# Nanobody substitutions against a four helix bundle protein

A phenylalanine, with its flat, nonpolar ring, stands out among the charged, polar and aliphatic side chains along the helices of this target, a four helix bundle protein from Candidatus Uhrbacteria. The sequence may be just one domain of that protein.

Target sequence: MFDFEKLVAYQKAKEVNQKIQKILIDKKINAFLRDQLYRASVSMVINIAEGTGKLSKQDRKNFYVISRGSVFECASLLELICDENIITNKELVNLKSNLEEVSRLLSGLINSFTK

Starting nanobody: QVQLQESGGGLVQPGGSLRLSCAASGSIKSIIQEGWYRQPPGKQREWVATIFAAGRTIYADSVKGRFAISRDNAKNTVYLQMNDLKPEDTAVYYCNARMIFGISWGQGTQVTVSS

Computed backbone of the complex, before any changes:
């Protein structure tokens, strides 16, 4: 079992990515927003996994910072998609709640490497 | 495969500016995020900046306010504008492109900041 599989941040990021991937499959989204959301959601997950494989604490922290940036990008893209009435406000609130949890977990990981 | 080619490095005095370019070719639609890293003499490669699919940027603390990453999608080129250069910015600068299953790196371009 890889070290990242045990991280709650990874598990939660993977869960929200699965929900986002379902939206990308089920909904008709313009190609630009679809591509941007896909990329951001995958980046959120894989940067956590890659961070756990780094030996230096600074490299681990940097990958978690990159992942957290992708969380914010997912949230903003989902808001735009909601503004186009592609997803409901209830769906947006639920997805943002999941993304906020991932952000808090990443912040905890990032702060653990300060000093 | 994605091929990356950096350019724009050189010798510059402290306080000077350089703009690095990273041209991407090949399977560029597989890229999900791009960034810049640097390797100072005798040190390990360190993260400098990342640009996400929607254009959001993040920076290492050591370069915030001095460096700016940007992307020209029509030219498939990522830039790093480096201002107020300091001797500690001396390094080989690498761009990278992240795909789902790997990372492509350029060959690097030398930046030397010396009086």
């Amino acid at each position: 079992m890889f070290d990242f599989e045990k991280l709650v941040a990874y598990q939660k990021a993977k869960e929200v990515n699965q929900k986002i991937q379902k939206i990308l499959i089920d909904k008709k989204i313009n190609a630009f927003l679809r591509d941007q959301l896909y990329r951001a959601s995958v980046s959120m997950v894989i940067n956590i996994a890659e961070g756990t494989g780094k030996l230096s604490k600074q490299d681990r922290k940097n990958f978690y910072v990159i992942s957290r940036g992708s969380v914010f990008e997912c949230a903003s893209l989902l808001e735009l998609i909601c503004d186009e009435n592609i997803i409901t406000n209830k769906e947006l609130v639920n997805l943002k709640s999941n993304l906020e949890e991932v952000s808090r977990l990443l912040s905890g990981l990032i702060n653990s490497f300060t000093k | 495969q994605v091929q990356l080619q950096e350019s724009g490095g050189g010798l510059v005095q402290p306080g000077g500016s350089l703009r690095l370019s990273c041209a991407a070719s090949g399977s560029i639609k597989s890229i999900i995020q791009e960034g810049w890293y640097r390797q100072p003499p005798g040190k390990q490669r360190e993260w400098v900046a990342t640009i996400f699919a929607a254009g959001r940027t993040i920076y290492a603390d050591s370069v915030k306010g001095r460096f700016a990453i940007s992307r020209d999608n029509a030219k498939n080129t990522v830039y790093l504008q480096m201002n107020d250069l300091k001797p500690e910015d001396t390094a080989v600068y690498y761009c990278n492109a992240r795909m789902i299953f790997g990372i492509s790196w350029g060959q690097g371009t030398q930046v030397t900041v010396s009086s």

All structures and outcomes here are computed predictions, untested by experiment. Numbering runs sequentially along each chain, without an antibody scheme. Each mutant is built on and compared with the incumbent, the best design so far. The starting nanobody has no reliably modelled pose.

## G55L

Binder Gly55, in CDR2, has no known contacts. With G55L, predicted association is disfavored relative to the incumbent. The pose stays unresolved, so contacts offer no explanation.

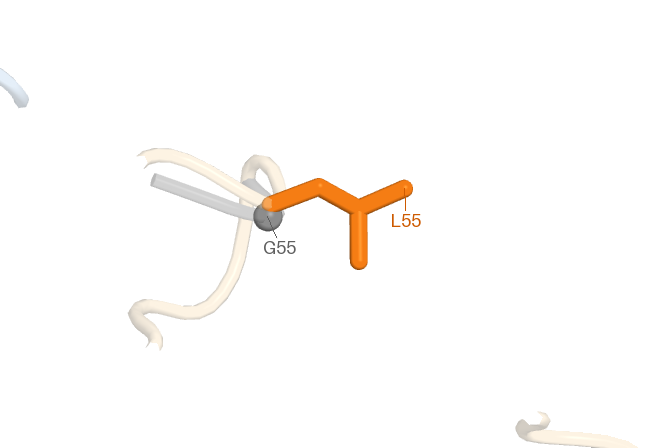
G55L, with no target residue near enough to draw; close-ups show old side chains in gray, new ones in orange and target residues in blue. Here and below, any dashes link polar atoms that lie close in one sampled model; only those that persist from model to model count as bonds in the text.

## I32Q + A53L + R98W

These substitutions fall in CDR1, CDR2 and CDR3 respectively, at positions with no known partners. Predicted binding suffers. No dependable pose emerges, and the three effects cannot be separated.

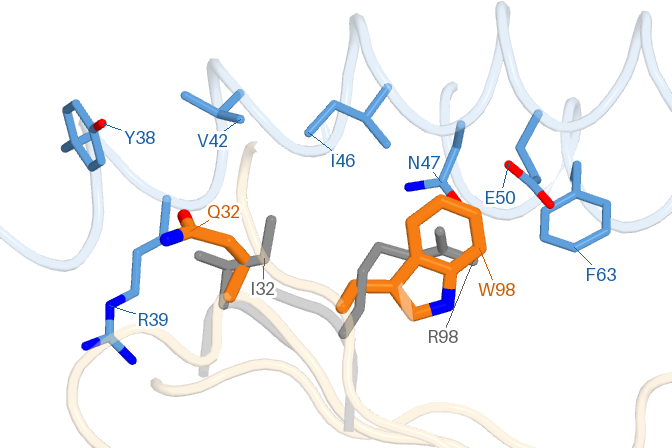
I32Q and R98W, with target residues including Arg39, Ile46 and Glu50.

## G55Y

Binder Gly55, still without defined contacts, becomes aromatic. The short version for G55Y: likely worse binding. The pose remains uncertain. Since leucine also loses, the loop may need glycine's small size or backbone freedom.

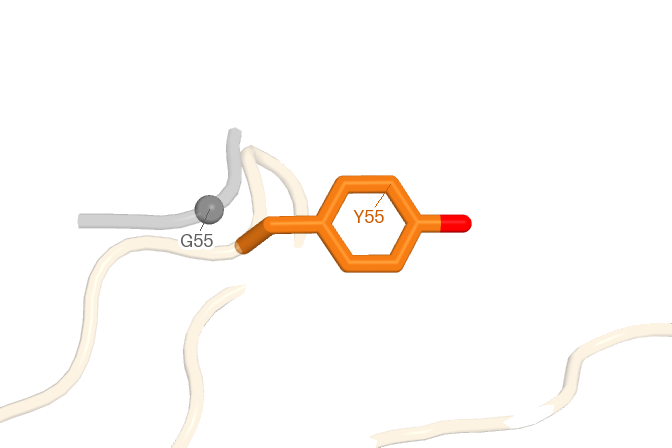
G55Y, with no target residue close enough to appear.

## I31Y + I32V + A53V

Two CDR1 isoleucines and a CDR2 alanine change, none with an established contact. Applied to the incumbent, the set is predicted to disfavor binding. The nanobody again fails to settle, leaving the cause unknown.

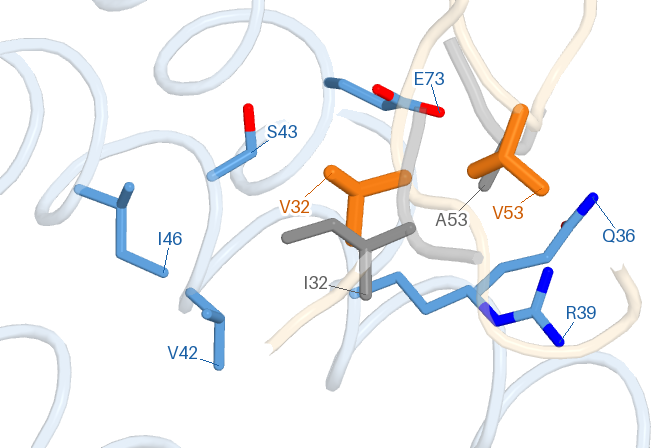
I32V and A53V, with target residues including Gln36, Arg39 and Glu73.

## I31S + F52L + R56S

One CDR1 and two CDR2 side chains, all without known partners, become smaller. Predicted association is strongly favored, and this mutant becomes the incumbent.

A defined pose appears. The backbone of binder Ser31 hydrogen-bonds to target Arg39, and binder Leu52 rests against target Gly69 and Glu73. Binder Ser56 lies against Glu73, hydrogen-bonding through both backbone and side chain. Less bulk may let the loops approach the helices, though no single substitution can be credited.

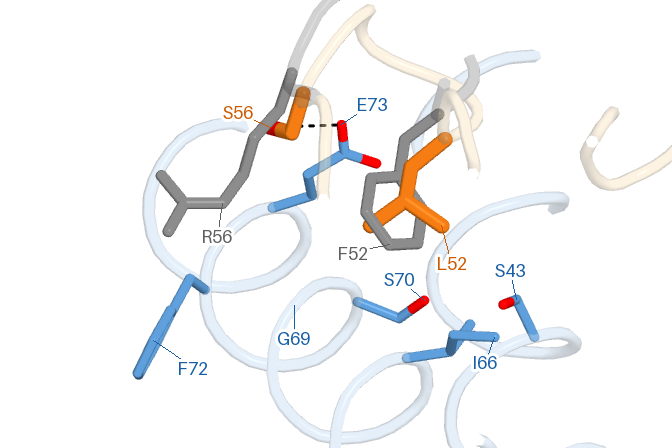
F52L and R56S, with target residues including Gly69, Ser70 and Glu73.

## L52I + S56L

Binder Leu52 touches target Gly69 and Glu73, and binder Ser56 hydrogen-bonds to that glutamate. Predicted binding suffers badly, and the pose dissolves. Leucine lacks serine's hydroxyl, and isoleucine branches closer to the backbone than leucine, so either change could be responsible.

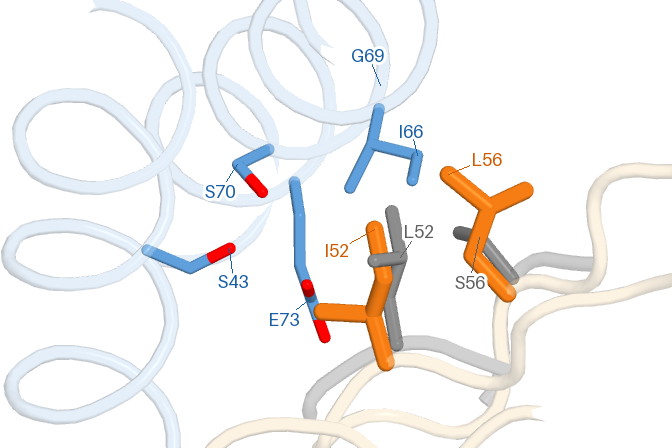
L52I and S56L, with target residues including Gly69 and Glu73.

## I32V

Binder Ile32 sits against target Ser43. The short version for I32V: likely no change in binding, and the incumbent stays. Valine touches target Arg39 instead, apparently trading one modest contact for another.

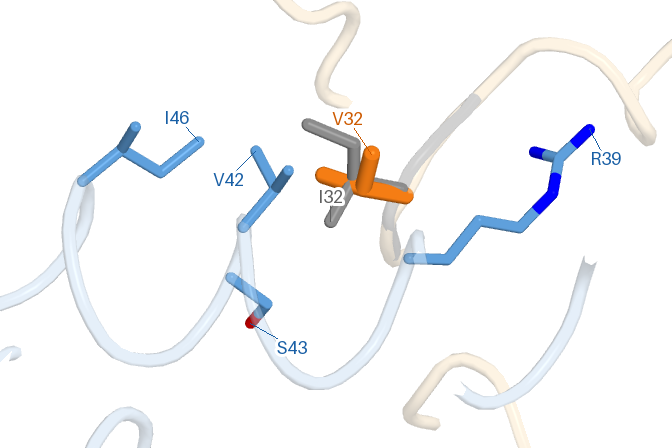
I32V, with target Arg39, Val42, Ser43 and Ile46.

## L52R

Binder Leu52, over target Gly69 and Glu73, changes alone. Applied to the incumbent, L52R is predicted to disfavor binding strongly. No reliable pose survives. Although a glutamate is nearby, the shallow space above a helical glycine probably suits a compact nonpolar group better than a long, charged one.

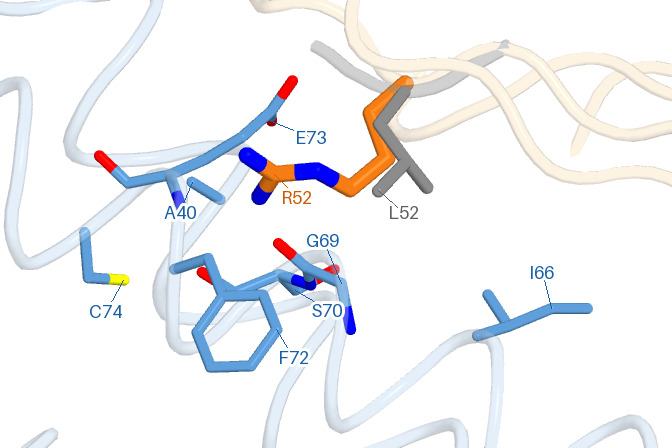
L52R laid onto the earlier design's pose, with target residues including Gly69, Ser70 and Glu73.

## R98A

Binder Arg98, in CDR3, forms a salt bridge with target Glu50. For the alanine mutant, predicted association is heavily disfavored. Ala98 holds no steady contact, which suggests that the charge pair is an important anchor.

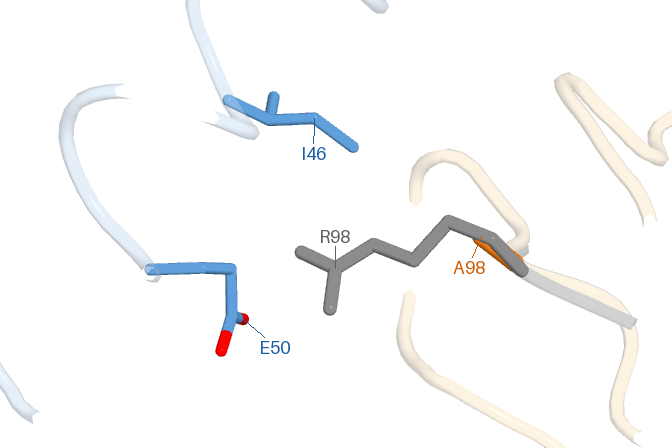
R98A, with target Ile46 and Glu50.

## Q33W + I103L

Binder Gln33, in CDR1, hydrogen-bonds to target Ser43 and Asn47, while binder Ile103, in CDR3, grazes target Glu50. Predicted binding suffers.

Trp33 keeps the Asn47 bond and meets target Phe63 and Ile66, but loses the Ser43 bond. Leu103 has no stable partner, and the binder's framework Trp47 loses contact with Ile66. The large indole may displace its neighbors, although this pair does not isolate its effect.

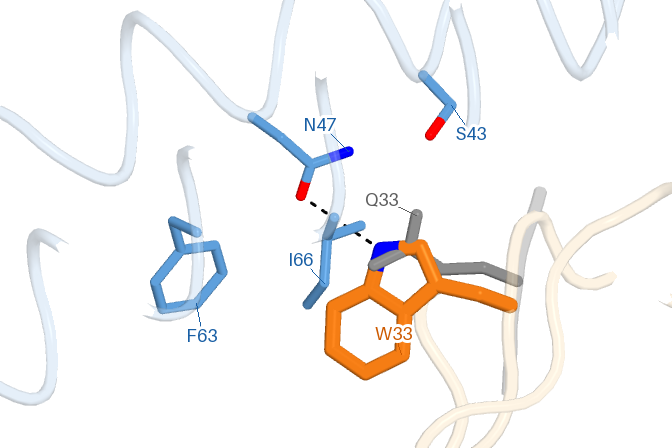
Q33W, with target Ser43, Asn47, Phe63 and Ile66.

## I32Q

Binder Ile32, against target Ser43, becomes polar. The short version: likely much worse binding. Glutamine touches target Arg39, as valine did without penalty, so the contact alone does not explain the loss. An amide may be poorly accommodated near nonpolar target Val42 and Ile46.

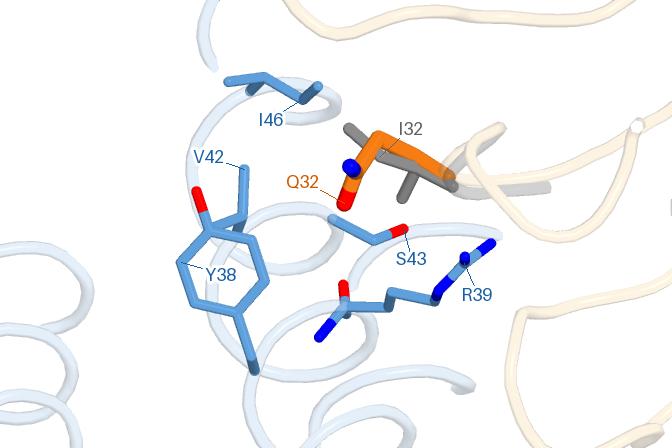
I32Q, with target residues including Arg39, Val42 and Ile46.

## I100V

Binder Ile100, in CDR3, leans on target Tyr38. Applied to the incumbent, I100V is predicted to be binding-neutral and is not kept. Valine only brushes target Tyr38, Val42 and Ile46, suggesting that the missing carbon contributes little.

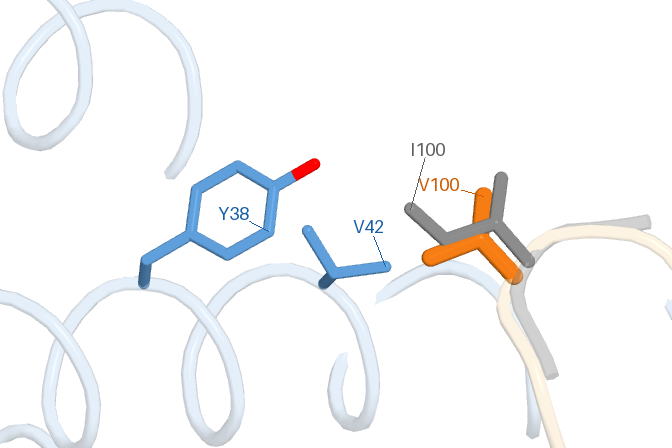
I100V, with target Tyr38 and Val42.

## I32L

Binder Ile32, beside target Ser43, becomes its isomer. Predicted association is favored over the incumbent, and I32L is carried forward. Leucine nestles against target Arg39 and Val42. Branching farther from the backbone probably helps it reach nonpolar surface that valine fills less well and glutamine matches poorly.

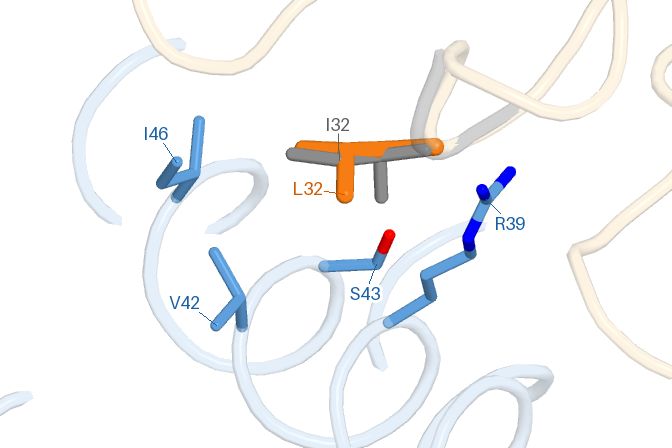
I32L, with target Arg39, Val42, Ser43 and Ile46.

## Q33Y + I58V

In this incumbent, binder Gln33 hydrogen-bonds to target Asn47, and binder Ile58, in CDR2, covers target Val65 and Ile66. Predicted binding improves, and both substitutions are kept.

Tyr33 preserves the hydrogen bond and lays its ring against target Ser43, Asn47 and Ile66. Val58 retains isoleucine's partners, and binder Asp61 gains a salt bridge with target Lys61. Tyrosine's mix of packing and polarity is a plausible cause, but neither substitution is tested alone.

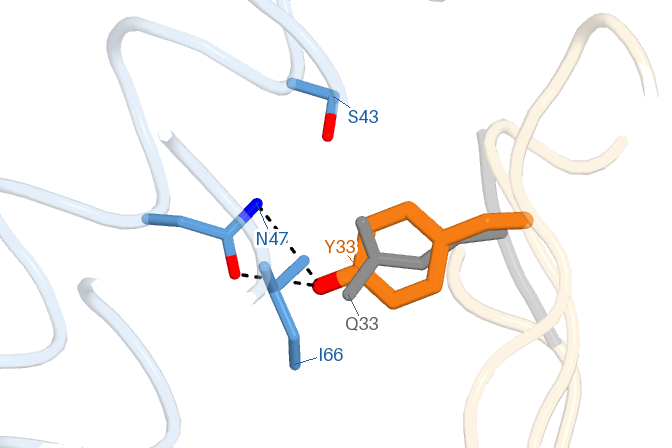
Q33Y, with target Ser43, Asn47 and Ile66.

## I103M

Binder Ile103 now has no persistent target contact. The short version for I103M: likely better binding, making this the incumbent. Methionine reaches the ring of target Phe63. Its flexible, unbranched chain probably spans a gap that isoleucine, and leucine in the earlier pair, leave open.

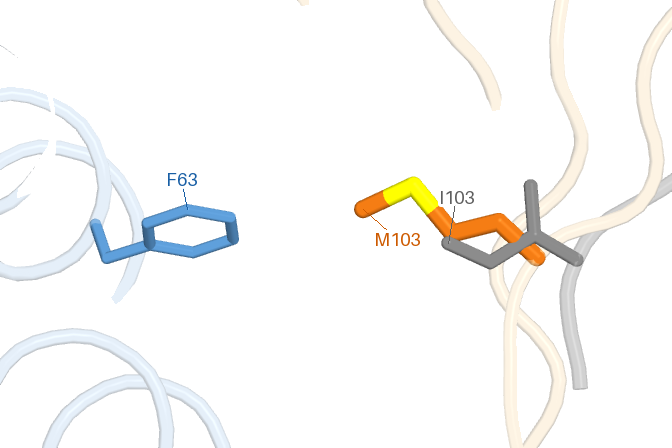
I103M, with target Phe63.

## S31G + Y33H + T50Q

Binder Ser31 bonds to target Arg39 through its backbone, and binder Tyr33 contacts target Ser43, Asn47 and Ile66. Binder Thr50, in CDR2, skims Ile66. Together, the substitutions are predicted to disfavor binding.

Gly31 keeps the backbone bond, His33 retains the Asn47 bond and Ile66 contact, and Gln50 presses on Ile66. Binder Ser30 gains a backbone bond to Arg39, and binder Leu32 meets Ser43. However, position 33 stops packing against Ser43 and Asn47, and binder Ala54 leaves target Leu77. These losses may outweigh the gains, with no one substitution clearly responsible.

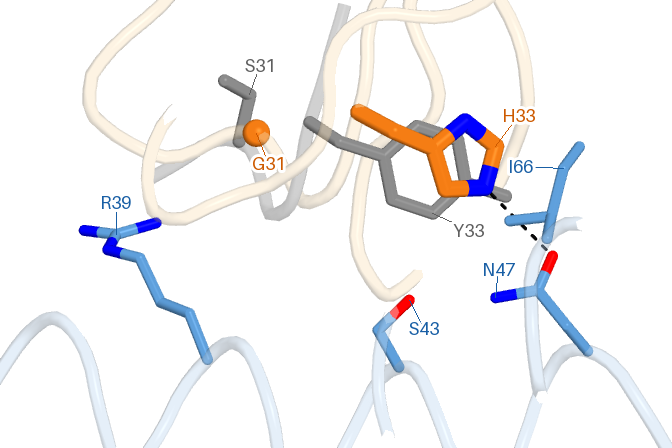
S31G and Y33H, with target Arg39, Ser43, Asn47 and Ile66.

## The resulting design

The best design carries I31S + I32L + Q33Y + F52L + R56S + I58V + I103M. Its interface is confidently modelled, and its predicted binding is far better than at the start.

Final nanobody: QVQLQESGGGLVQPGGSLRLSCAASGSIKSSLYEGWYRQPPGKQREWVATILAAGSTVYADSVKGRFAISRDNAKNTVYLQMNDLKPEDTAVYYCNARMIFGMSWGQGTQVTVSS

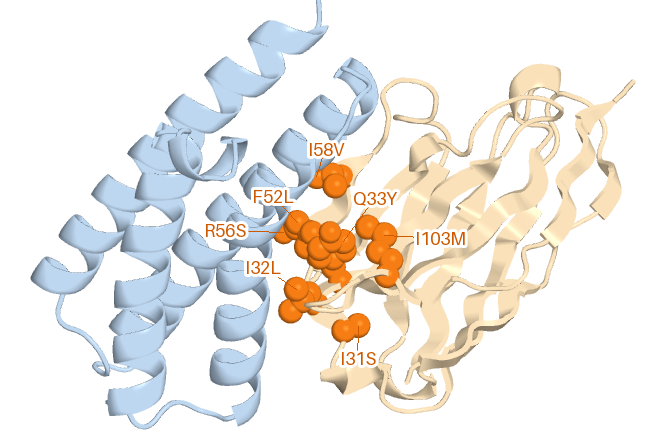
The final complex, with the target in pale blue, the binder in pale orange and side chains that differ from the start as orange spheres.

## What the target wants

The predictions favor a compact CDR2 around target Glu73, which hydrogen-bonds with the backbone of binder residues 53 to 56 and the Ser56 hydroxyl. Binder Leu52 covers neighboring target Gly69. Two other polar anchors complement this: the backbones of binder Lys29 and Ser31 bond to target Arg39, and binder Arg98 pairs with target Glu50.

For packing, they favor leucine at binder position 32 against target Arg39, Val42 and Ile46, and methionine at 103 against target Phe63. Tyrosine at 33 appears to suit target Asn47 and Ile66, though its evidence comes from combined substitutions. Binder Trp47 and Val58 cover target Ile66 and Val65 respectively, with binder Asp61 pairing with target Lys61.

The predictions argue most strongly against glutamine at binder position 32, arginine at 52, alanine at 98 and the pair L52I + S56L. Bulk at 55 is also disfavored, although it is tested only before a pose is established.